# Reading an Antibody Interface on a Glyoxalase-Family Protein, Change by Change

The target is a protein from Pseudomonadota belonging to the glyoxalase/bleomycin resistance protein/dioxygenase family; the sequence used may be one domain of it. The binder is an antibody Fv, a heavy-chain variable domain paired with a light-chain one. Every structure and every outcome described here was computed, and no experiment has checked any of them.

Target sequence: MAVQLNHTIVWSSDQTMSARFLAEILGRPAPTRFGHFDVVELDNGVSLDFADAKGSIHPQHYAFLISDADFDAVLSRIRERGLEYWADPMRHRPGEINHNNGGRGVYFPDPDGHFLEVITRPYGSSAAEPVASG

Starting antibody sequence: VH: QVQLQQSGPGLVKPSQTLSLTCTVAGGSVSSRAYSYSWIRQPAGKGLEWIGRIFYSGTTWYNPSLKSRVTISVDTSKNQFSLRLSSVTAEDTAVYYCARRQLLYTSSEPASEVWGKGTTVTVSS VL: AIRMTQSPSSLSASVGDRVTITCQASQDIDRVLNWYQQKPGKAPKLLIYVASKLATGVPSRFSGSGFGTDFTFTISSLQPEDIATYYCQQTYEIPWTFGQGTKLEIK

Modelled complex:
């Protein structure tokens, strides 16, 4: 029996706006309400359950695997808004995308500073493995 | 409701540095929801984007001006500023500041607020 | 830099007319294009973003369409207060660039 992530909570200052923002950037259907969450469902059956935080929000990292064709659309929606984006997680390459693992990738912030990423090749796809560190 | 209040000199001599300030009234410059731009327009001509600054302090500049331009934000004064060095008569224009909403959705359409403009003449 | 070319440079029309302005980008910009209205002596005002979406508070007589390199801005029924110069702008890549403008006059 395989272990699979089923859902996770995304803490936000305005859960409705944050859920809509992510759904629209990723090209997902409009969020649905489930209990007190606004829910964004991903194509692999995982859901992101947006909830309003009562205190400060500590930024988390979320990475999404998307098709190469969808990457162009996502990048266009990032550019349309004029969002900050970076090729790297350390923010050393602003306004750039990367070509890691033979694909494309980009980092950008959600409304609360969660650090989002879209990629066209799985992390470690060329070498689950390769840890050409350095 | 939110207003951008521009200030700065209207006359600058050639080779000097142009310095303009834009104050956000009725809102906060300290929000990820917005970025701030400078745009200029010579009399009777089109619009030229100078650059922008994000909440983070990251700047994007027009490459044609990059060597002479600095845009900065001062969160304690709720302001962002433009400095353009080594000005010539070609820098004579109306200078606008603008605030762009980055986080719009289909349910909350985009908005953009502009300052009224500062006429800057570069003349010996 | 991506060059934006507007047509026509100027036009005159009567109240109630349908007005169309075009904008051509020198390269594919998807639909990452804005339209601005600038009345004499005033700052520009955002009317259309993402080629076709109305900005906050913009009347429905304004519309836009297009994808790739060819974009159209339309006023369905011209009103007296629409006297202005109209600009397209791409925000696809740096530097962000505007078209040269279209001056609209009412007869």
């Amino acid at each position: 029996m395989a272990v699979q992530l089923n859902h996770t909570i995304v803490w936000s200052s305005d859960q409705t706006m944050s859920a809509r923002f992510l759904a629209e950037i990723l090209g997902r259907p409009a969020p649905t309400r489930f209990g007190h969450f606004d829910v964004v469902e991903l194509d692999n059956g995982v859901s992101l359950d947006f909830a309003d935080a009562k205190g400060s929000i500590h930024p988390q990292h979320y990475a999404f695997l998307i098709s190469d064709a969808d990457f162009d659309a996502v990048l266009s929606r990032i550019r349309e808004r004029g969002l900050e984006y970076w090729a790297d997680p350390m923010r050393h390459r602003p306004g750039e995308i990367n070509h890691n693992n033979g694909g494309r990738g980009v980092y950008f912030p959600d409304p609360d500073g969660h650090f989002l990423e879209v990629i066209t090749r799985p992390y470690g796809s060329s070498a689950a493995e390769p840890v050409a560190s350095g | 409701q939110v207003q951008l209040q521009q200030s700065g000199p209207g006359l600058v001599k050639p080779s000097q540095t142009l310095s303009l300030t834009c104050t956000v009234a009725g809102g906060s410059v300290s929000s990820r929801a917005y970025s701030y731009s400078w745009i200029r327009q010579p009399a009777g001509k089109g619009l030229e984007w100078i650059g922008r600054i994000f909440y983070s302090g990251t700047t994007w500049y027009n490459p044609s001006l990059k060597s002479r331009v600095t845009i900065s934000v001062d969160t304690s004064k709720n302001q962002f500023s433009l400095r353009l060095s080594s000005v010539t008569a070609e820098d004579t224009a109306v200078y606008y500041c603008a605030r762009r909403q980055l986080l719009y959705t289909s349910s909350e359409p985009a908005s953009e607020v502009w300052g009224k403009g500062t006429t800057v003449t570069v003349s010996s | 830099a991506i060059r934006m070319t507007q047509s026509p440079s100027s036009l005159s029309a009567s109240v109630g007319d349908r007005v169309t302005i075009t904008c051509q980008a020198s390269q594919d910009i998807d639909r990452v294009l804005n339209w601005y209205q600038q009345k004499p002596g005033k700052a520009p005002k955002l009317l259309i973003y993402v080629a076709s979406k109305l900005a906050t508070g913009v009347p429905s007589r304004f519309s836009g369409s297009g994808f790739g390199t060819d974009f159209t801005f339309t006023i369905s029924s011209l009103q007296p207060e629409d006297i202005a110069t109209y600009y397209c702008q791409q925000t696809y890549e740096i530097p962000w660039t505007f078209g040269q403008g279209t001056k609209l006059e009412i007869k």

Residues are numbered sequentially along each chain as shown, not by an antibody numbering scheme.

The site on the target combines two helical stretches, the loop after the second, and a nearby strand and turn. The first helix offers Arg20, Phe21 and Glu24; the second offers Ser76, Arg79, Glu80 and Arg81. The loop runs through Gly82, Leu83 and Glu84, while Pro109, Asp110, Pro111 and Asp112 line another edge. Charged groups of both signs therefore surround a small greasy patch formed by Phe21, Leu83 and the two prolines. In the starting design, the heavy chain covered most of this surface, and the light chain touched Ser76, Arg79 and Glu80.

## Light chain: glutamine in place of Asp30

The first candidate carried a single change, glutamine in place of light-chain Asp30, in CDR-L1. It was predicted to boost binding and became the best design so far. Asp30 had hydrogen-bonded to the target's Ser76 and rested against it; Gln30 kept only the resting contact. The contacts alone do not explain the gain. One possible reason is the loss of a negative charge from a region where the target already has acidic residues, such as Glu80.

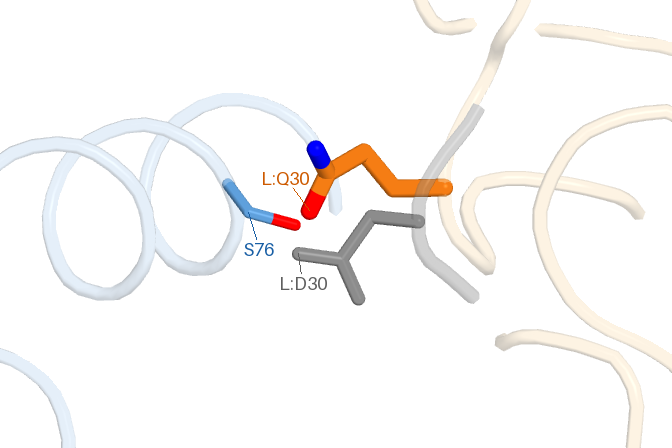
Glutamine in place of light-chain Asp30, near target Ser76, with the old side chain gray, the new one orange and the target blue. Each close-up shows one of several predicted models, with close polar atoms joined by dashes; the text counts only contacts that most of the models share.

## Heavy chain: leucine in place of Ser107

Next came leucine in place of heavy-chain Ser107, in CDR-H3. This change, too, was expected to enhance affinity, and it was carried forward. Ser107 had hydrogen-bonded to the target's Arg20, whereas Leu107 lay against that residue instead. Leucine's larger, apolar side chain probably covers more of the carbon-rich part of the arginine. Elsewhere, heavy-chain Trp60 gained a contact with Gly95 and heavy-chain Arg32 lost one with Gly113.

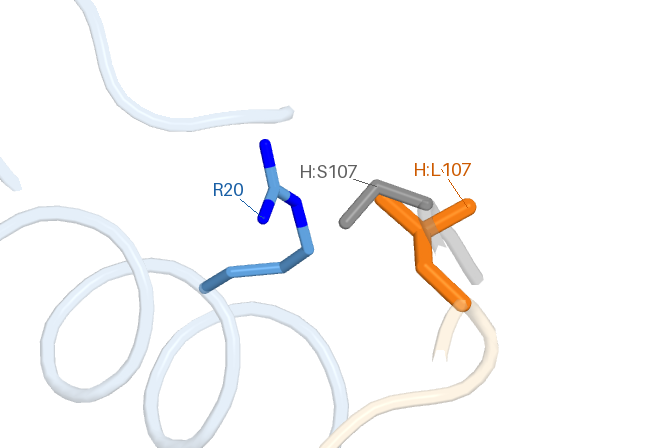
Leucine in place of heavy-chain Ser107, beside target Arg20.

## Heavy chain: valine in place of Thr58, glutamine in place of Leu103

This candidate paired valine in place of Thr58, in CDR-H2, with glutamine in place of Leu103, in CDR-H3. Predicted affinity stayed about the same, so the best design so far was kept. Thr58 had hydrogen-bonded to the target's Glu84, which valine's side chain cannot do; Val58 made only slight contact with Glu84, Arg91 and Pro94. Leu103 had touched Arg81 and shared a backbone-to-backbone hydrogen bond with it, and Gln103 kept only a faint contact there. Trp60 gained a contact with Glu84, while Arg52 lost its packing against Gly82. These losses would suggest weaker binding, and the contacts do not show why none was predicted.

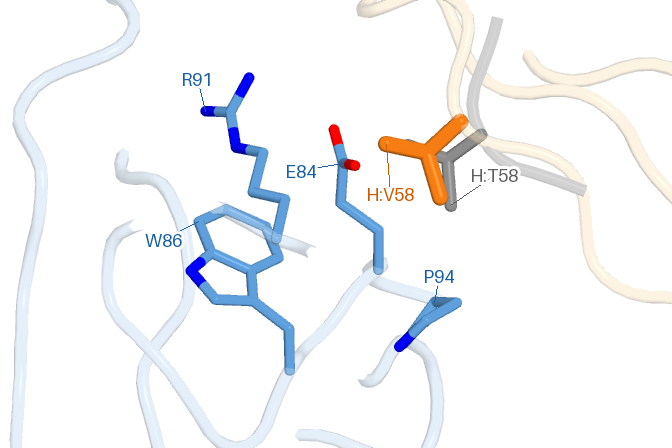
Valine in place of heavy-chain Thr58, with target Glu84, Trp86, Arg91 and Pro94.

## Heavy chain: glutamate in place of Phe54, tyrosine in place of Ser106; light chain: asparagine in place of Gln30

Three changes came together here: glutamate in place of heavy-chain Phe54, tyrosine in place of heavy-chain Ser106, and asparagine in place of light-chain Gln30. The candidate was predicted to diminish binding severely and was set aside. In the best design so far, Phe54 in CDR-H2 lay against the target's Leu83 and Glu84, Ser106 in CDR-H3 hydrogen-bonded to Glu24 through both backbone and side chain, and Gln30 rested on Ser76. The model could not place the new complex reliably, so there are no new contacts to interpret. Putting Glu54 near the target's Glu84 would bring two negative charges together, a plausible contributor, but the three effects cannot be separated.

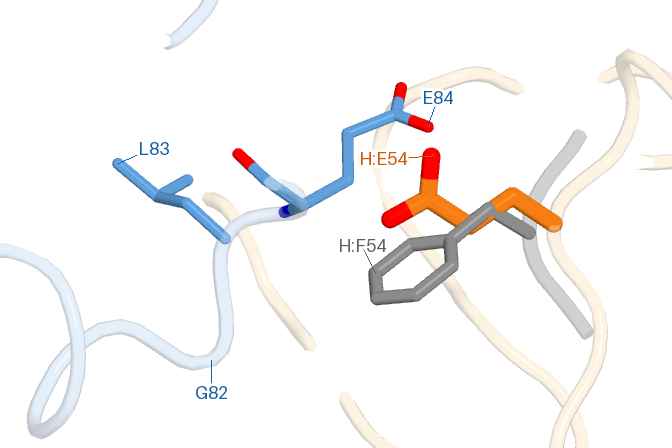
Glutamate in place of heavy-chain Phe54, laid onto the earlier design's pose, near target Gly82, Leu83 and Glu84.

## Heavy chain: arginine in place of Phe54, glutamine in place of Leu107

Position 54 was changed again, this time to arginine, along with glutamine in place of Leu107. The pair was expected to reduce affinity, and neither change was kept. Arg54 did form a salt bridge with the target's Glu84, but the contact Phe54 had made with Leu83 was gone. Gln107 still lay against Arg20, and Arg52 lost its packing on Gly82. Perhaps the new charge pairing did not repay the loss of apolar surface at one or both positions; the candidate does not say which change mattered more.

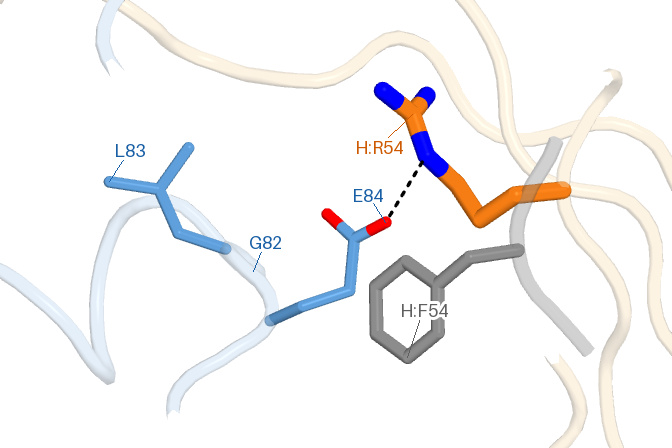
Arginine in place of heavy-chain Phe54, near target Gly82, Leu83 and Glu84.

## Heavy chain: serine in place of Thr58, tyrosine in place of Trp60

Both changes in this candidate fell in CDR-H2: serine in place of Thr58 and tyrosine in place of Trp60. Together they were predicted to boost binding, and both were carried forward. Ser58 preserved the hydrogen bond to the target's Glu84. Trp60 had rested on Tyr85 and Gly95; Tyr60 instead hydrogen-bonded to Glu84 and lay against Glu84 and Pro94. A tyrosine can offer both an aromatic face and a polar hydroxyl, which may suit an acidic residue beside a proline.

The surroundings shifted as well. Arg32 gained a contact with Pro111, and the side chain of Tyr104 gained a hydrogen bond to the backbone of Glu80. In exchange, Phe54 lost Leu83, Ser56 lost its hydrogen bond to Glu84, and light-chain Tyr92 lost its backbone hydrogen bond to Arg79.

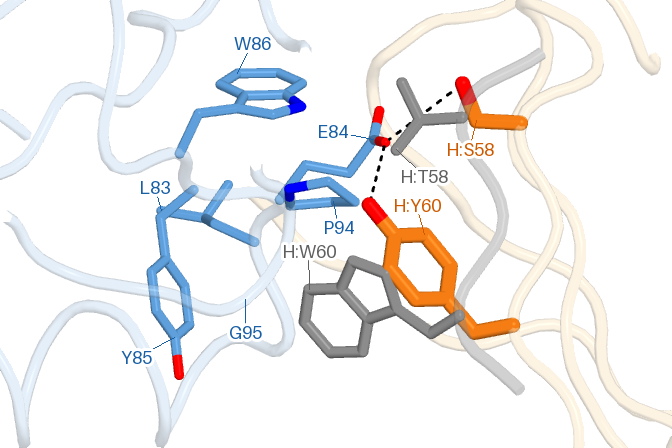
Tyrosine in place of heavy-chain Trp60 and serine in place of Thr58, around target Glu84, Tyr85, Pro94 and Gly95.

## Heavy chain: tyrosine in place of Leu103; light chain: lysine in place of Arg31, phenylalanine in place of Tyr92

This candidate combined tyrosine in place of heavy-chain Leu103, lysine in place of light-chain Arg31, and phenylalanine in place of light-chain Tyr92. Affinity was expected to improve, and all three changes entered the best design so far. The contacts changed most at position 103. Leu103 had touched the target's Phe21 and Pro111; Tyr103 reached those two plus Leu83, Pro109 and Asp110, and its side chain hydrogen-bonded to the backbone of Pro109 and Asp110. A larger aromatic ring with a polar end plausibly suits a greasy patch edged by exposed backbone.

The light-chain changes were quieter. Lys31 made the same slight contact with Glu80 as Arg31 had. Phe92, in CDR-L3, gave up the side-chain hydrogen bond to Arg79 but still lay against it and regained a backbone hydrogen bond. Nearby, Arg100 added a hydrogen bond to the backbone of Arg81, Leu102 touched Leu83, and Gln30 exchanged its packing on Ser76 for a hydrogen bond.

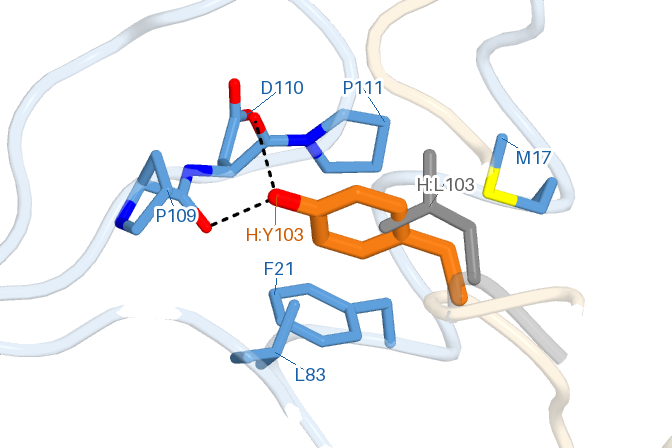
Tyrosine in place of heavy-chain Leu103, among target Phe21, Leu83, Pro109, Asp110 and Pro111.

## Light chain: tyrosine in place of Phe92

One change was made alone: tyrosine in place of light-chain Phe92, restoring the earlier residue. It was predicted to leave binding about the same, so Phe92 stayed. Tyr92 regained its side-chain hydrogen bond to the target's Arg79 while keeping the backbone hydrogen bond and the packing. Two heavy-chain contacts disappeared: the hydrogen bond from Arg100 to the backbone of Arg81, and that of Leu102 with Leu83. The extra hydroxyl seems to add little here, perhaps because the ring and backbone already hold Arg79.

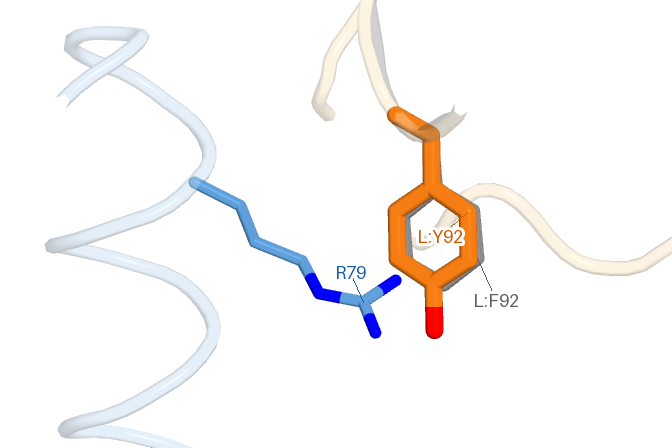
Tyrosine in place of light-chain Phe92, against target Arg79.

## Heavy chain: methionine in place of Arg32, leucine in place of Arg100, asparagine in place of Ser106

Three heavy-chain positions changed at once: methionine in place of Arg32, leucine in place of Arg100, and asparagine in place of Ser106. The candidate was expected to reduce affinity greatly, and none of the changes was retained. Arg32, in CDR-H1, had rested on the target's Asp112 and Gly113. The side chain of Arg100, in CDR-H3, had hydrogen-bonded to the backbone of Glu80 and Arg81, and Ser106 had held Glu24. No dependable placement emerged for the new complex, so its contacts cannot be read. Methionine and leucine cannot replace the charge or hydrogen bonding of arginine, which may account for part of the drop, though no single change can be blamed.

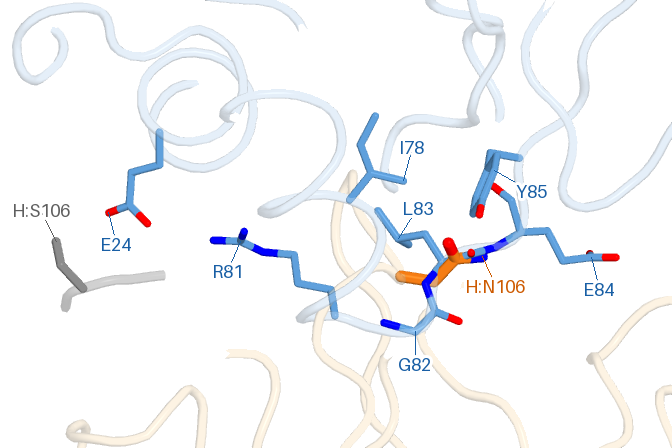
Asparagine in place of heavy-chain Ser106, laid onto the earlier design's pose, near target Glu24 and Arg81.

## Heavy chain: valine in place of Leu102; light chain: glutamine in place of Glu93

Here valine took the place of heavy-chain Leu102, and glutamine that of light-chain Glu93. Binding was predicted to diminish, and the best design so far stood. Leu102 had covered the target's Gly82 and Leu83; Val102 touched Arg81 and Leu83 but lost Gly82. Glu93 had made slight contact with Arg79, and Gln93 made none that was steady. Arg100 also lost its hydrogen bond to the backbone of Arg81. Valine's shorter side chain may fill the space less well, but the loss of a negative charge near Arg79 could also have contributed.

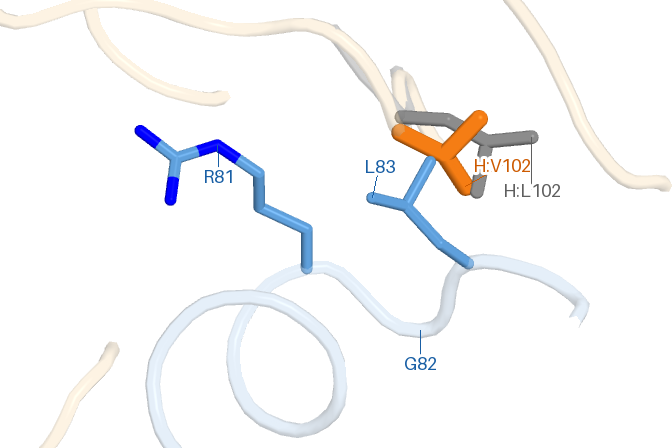
Valine in place of heavy-chain Leu102, near target Arg81, Gly82 and Leu83.

## Heavy chain: asparagine in place of Tyr60, leucine in place of Tyr103; light chain: tyrosine in place of Phe92

This candidate brought together asparagine in place of heavy-chain Tyr60, leucine in place of heavy-chain Tyr103, and tyrosine in place of light-chain Phe92. A large loss of affinity was expected, and the changes were dropped. Asn60 had no steady contact with the target, where Tyr60 had engaged Glu84 and Pro94. Leu103 kept Phe21 and Pro111 but lost Leu83, Pro109 and Asp110, including both hydrogen bonds to backbone. Arg52, Arg100 and Leu102 each lost a contact too, while Ser58 gained a hydrogen bond to Glu84. Since tyrosine at light-chain 92 had made little difference alone, the loss of one or both heavy-chain tyrosines is the likelier cause.

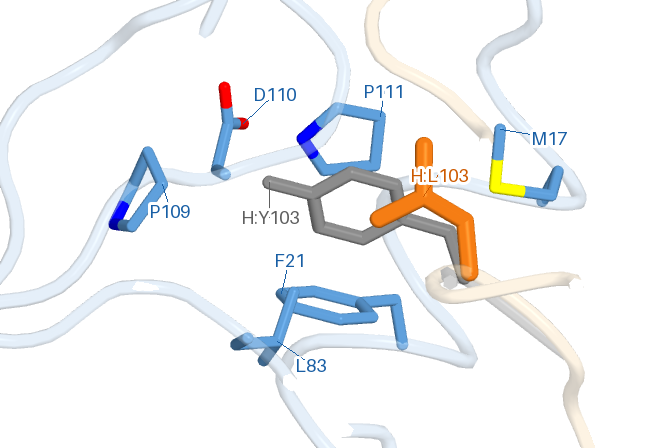
Leucine in place of heavy-chain Tyr103, with target Phe21, Leu83, Pro109, Asp110 and Pro111.

## Heavy chain: asparagine in place of Gln101, isoleucine in place of Ser106

Two neighboring parts of CDR-H3 were altered, with asparagine in place of Gln101 and isoleucine in place of Ser106. Predicted binding was essentially unchanged, and the best design so far was kept. Gln101 had only grazed the target's Arg81, and Asn101 made no steady contact. Ile106 lost the side-chain hydrogen bond to Glu24 but kept the one from its backbone, which may be why the swap was tolerated. Thr105 gained a contact with Glu24, and Arg52 lost its packing on Gly82.

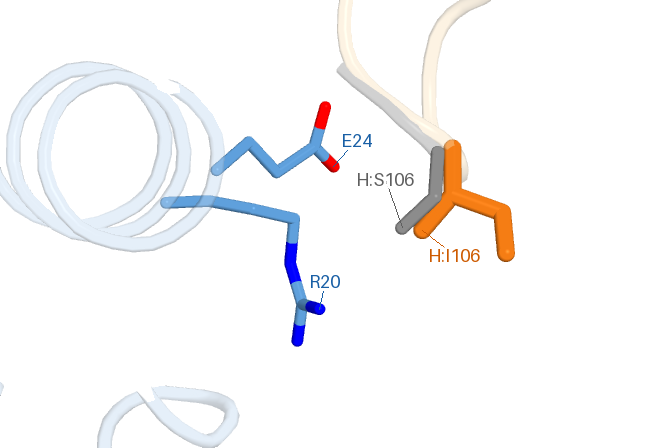
Isoleucine in place of heavy-chain Ser106, near target Arg20 and Glu24.

## Heavy chain: leucine in place of Phe54; light chain: asparagine in place of Val32, leucine in place of Phe92

The changes were leucine in place of heavy-chain Phe54, asparagine in place of light-chain Val32, and leucine in place of light-chain Phe92. Taken together, they were expected neither to enhance nor to reduce affinity noticeably, and none was adopted. Leu54 still lay against the target's Glu84, as Phe54 had, consistent with an apolar side chain being sufficient there. Asn32 and Leu92 made only slight contact where Val32 had rested on Glu80 and Phe92 had held Arg79. Arg52 and Arg100 also lost contacts, but Arg32 gained Pro111, and Ser56 and Ser58 each gained a hydrogen bond to Glu84, which may have offset the losses.

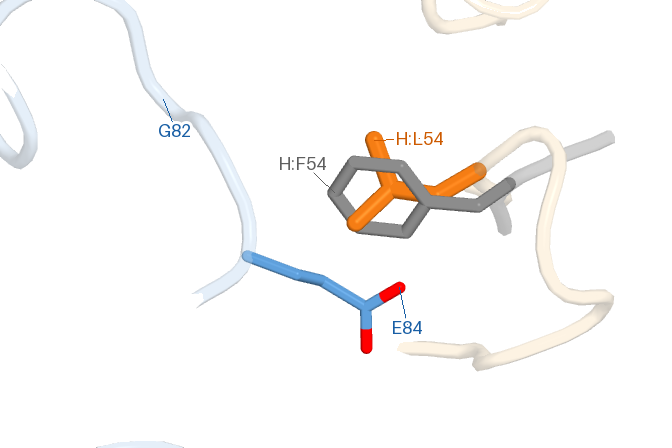
Leucine in place of heavy-chain Phe54, near target Gly82 and Glu84.

## Heavy chain: threonine in place of Ser58, leucine in place of Tyr103; light chain: tyrosine in place of Phe92

Threonine in place of heavy-chain Ser58 was combined with leucine in place of heavy-chain Tyr103 and tyrosine in place of light-chain Phe92. The set was predicted to diminish binding sharply, and it was not carried forward. Thr58 actually touched the target's Glu84 more fully than Ser58 had. Leu103 again kept Phe21 and Pro111 while losing Leu83, Pro109, Asp110 and the hydrogen bonds to backbone, and Leu102 lost Leu83. The smaller, nonpolar residue at 103 is the most likely cause, although a contribution from Thr58 cannot be excluded.

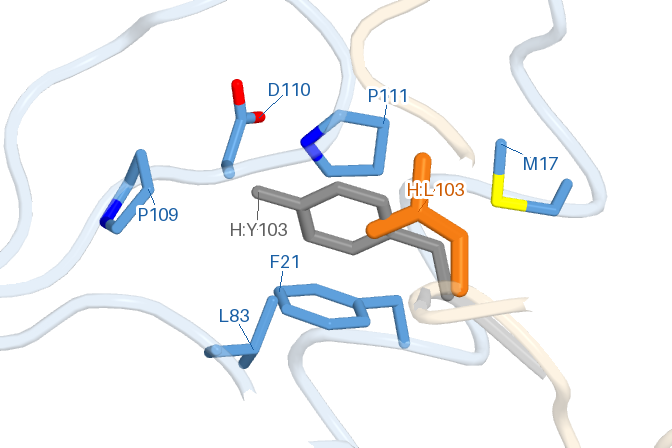
Leucine in place of heavy-chain Tyr103, beside target Phe21, Leu83, Pro109, Asp110 and Pro111.

## The best design overall

The overall best was the candidate that introduced Tyr103, Lys31 and Phe92. Relative to the start, its heavy chain carries Ser58, Tyr60, Tyr103 and Leu107, and its light chain carries Gln30, Lys31 and Phe92. It is predicted to bind much more strongly than the starting design.

Final antibody sequence: VH: QVQLQQSGPGLVKPSQTLSLTCTVAGGSVSSRAYSYSWIRQPAGKGLEWIGRIFYSGSTYYNPSLKSRVTISVDTSKNQFSLRLSSVTAEDTAVYYCARRQLYYTSLEPASEVWGKGTTVTVSS VL: AIRMTQSPSSLSASVGDRVTITCQASQDIQKVLNWYQQKPGKAPKLLIYVASKLATGVPSRFSGSGFGTDFTFTISSLQPEDIATYYCQQTFEIPWTFGQGTKLEIK

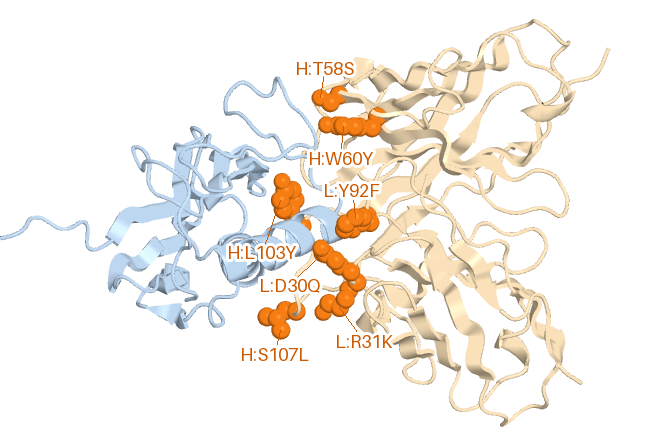
The whole final complex, with the target pale blue, the binder pale orange, and the side chains that differ from the start shown as orange spheres.

## What this target wants from a binder

The predictions favor a heavy chain that does most of the work, centered on CDR-H3. Position 103 calls for a large aromatic side chain with a polar end: tyrosine covers Phe21, Leu83 and the two prolines while bonding to nearby backbone. Both candidates that returned it to leucine were predicted to be much weaker, though each carried other changes. At 102, leucine looks preferable to valine, with the same caveat. At 107, leucine against Arg20 was favored over serine in a direct comparison.

In CDR-H2, tyrosine at 60 suits Glu84 and Pro94, though it arrived alongside Ser58. Position 54 seems to want an apolar side chain: leucine was tolerated, whereas candidates with glutamate or arginine fared worse, always with other changes present. Arg32 and Arg100 are best left alone, since the one candidate that replaced them, along with Ser106, was predicted to lose much of its binding. Ser106 itself may be flexible, as isoleucine was tolerated while its backbone still held Glu24.

On the light chain, glutamine was favored over aspartate at 30. Position 92 accepts phenylalanine or tyrosine equally well, so an extra hydrogen bond to Arg79 is not worth much by itself. The broader lesson is to fill the greasy patch, keep the arginines that reach the target's backbone and acidic edge, and avoid adding negative charge near Glu84. A new hydrogen bond or salt bridge should not be assumed to repay lost apolar contact.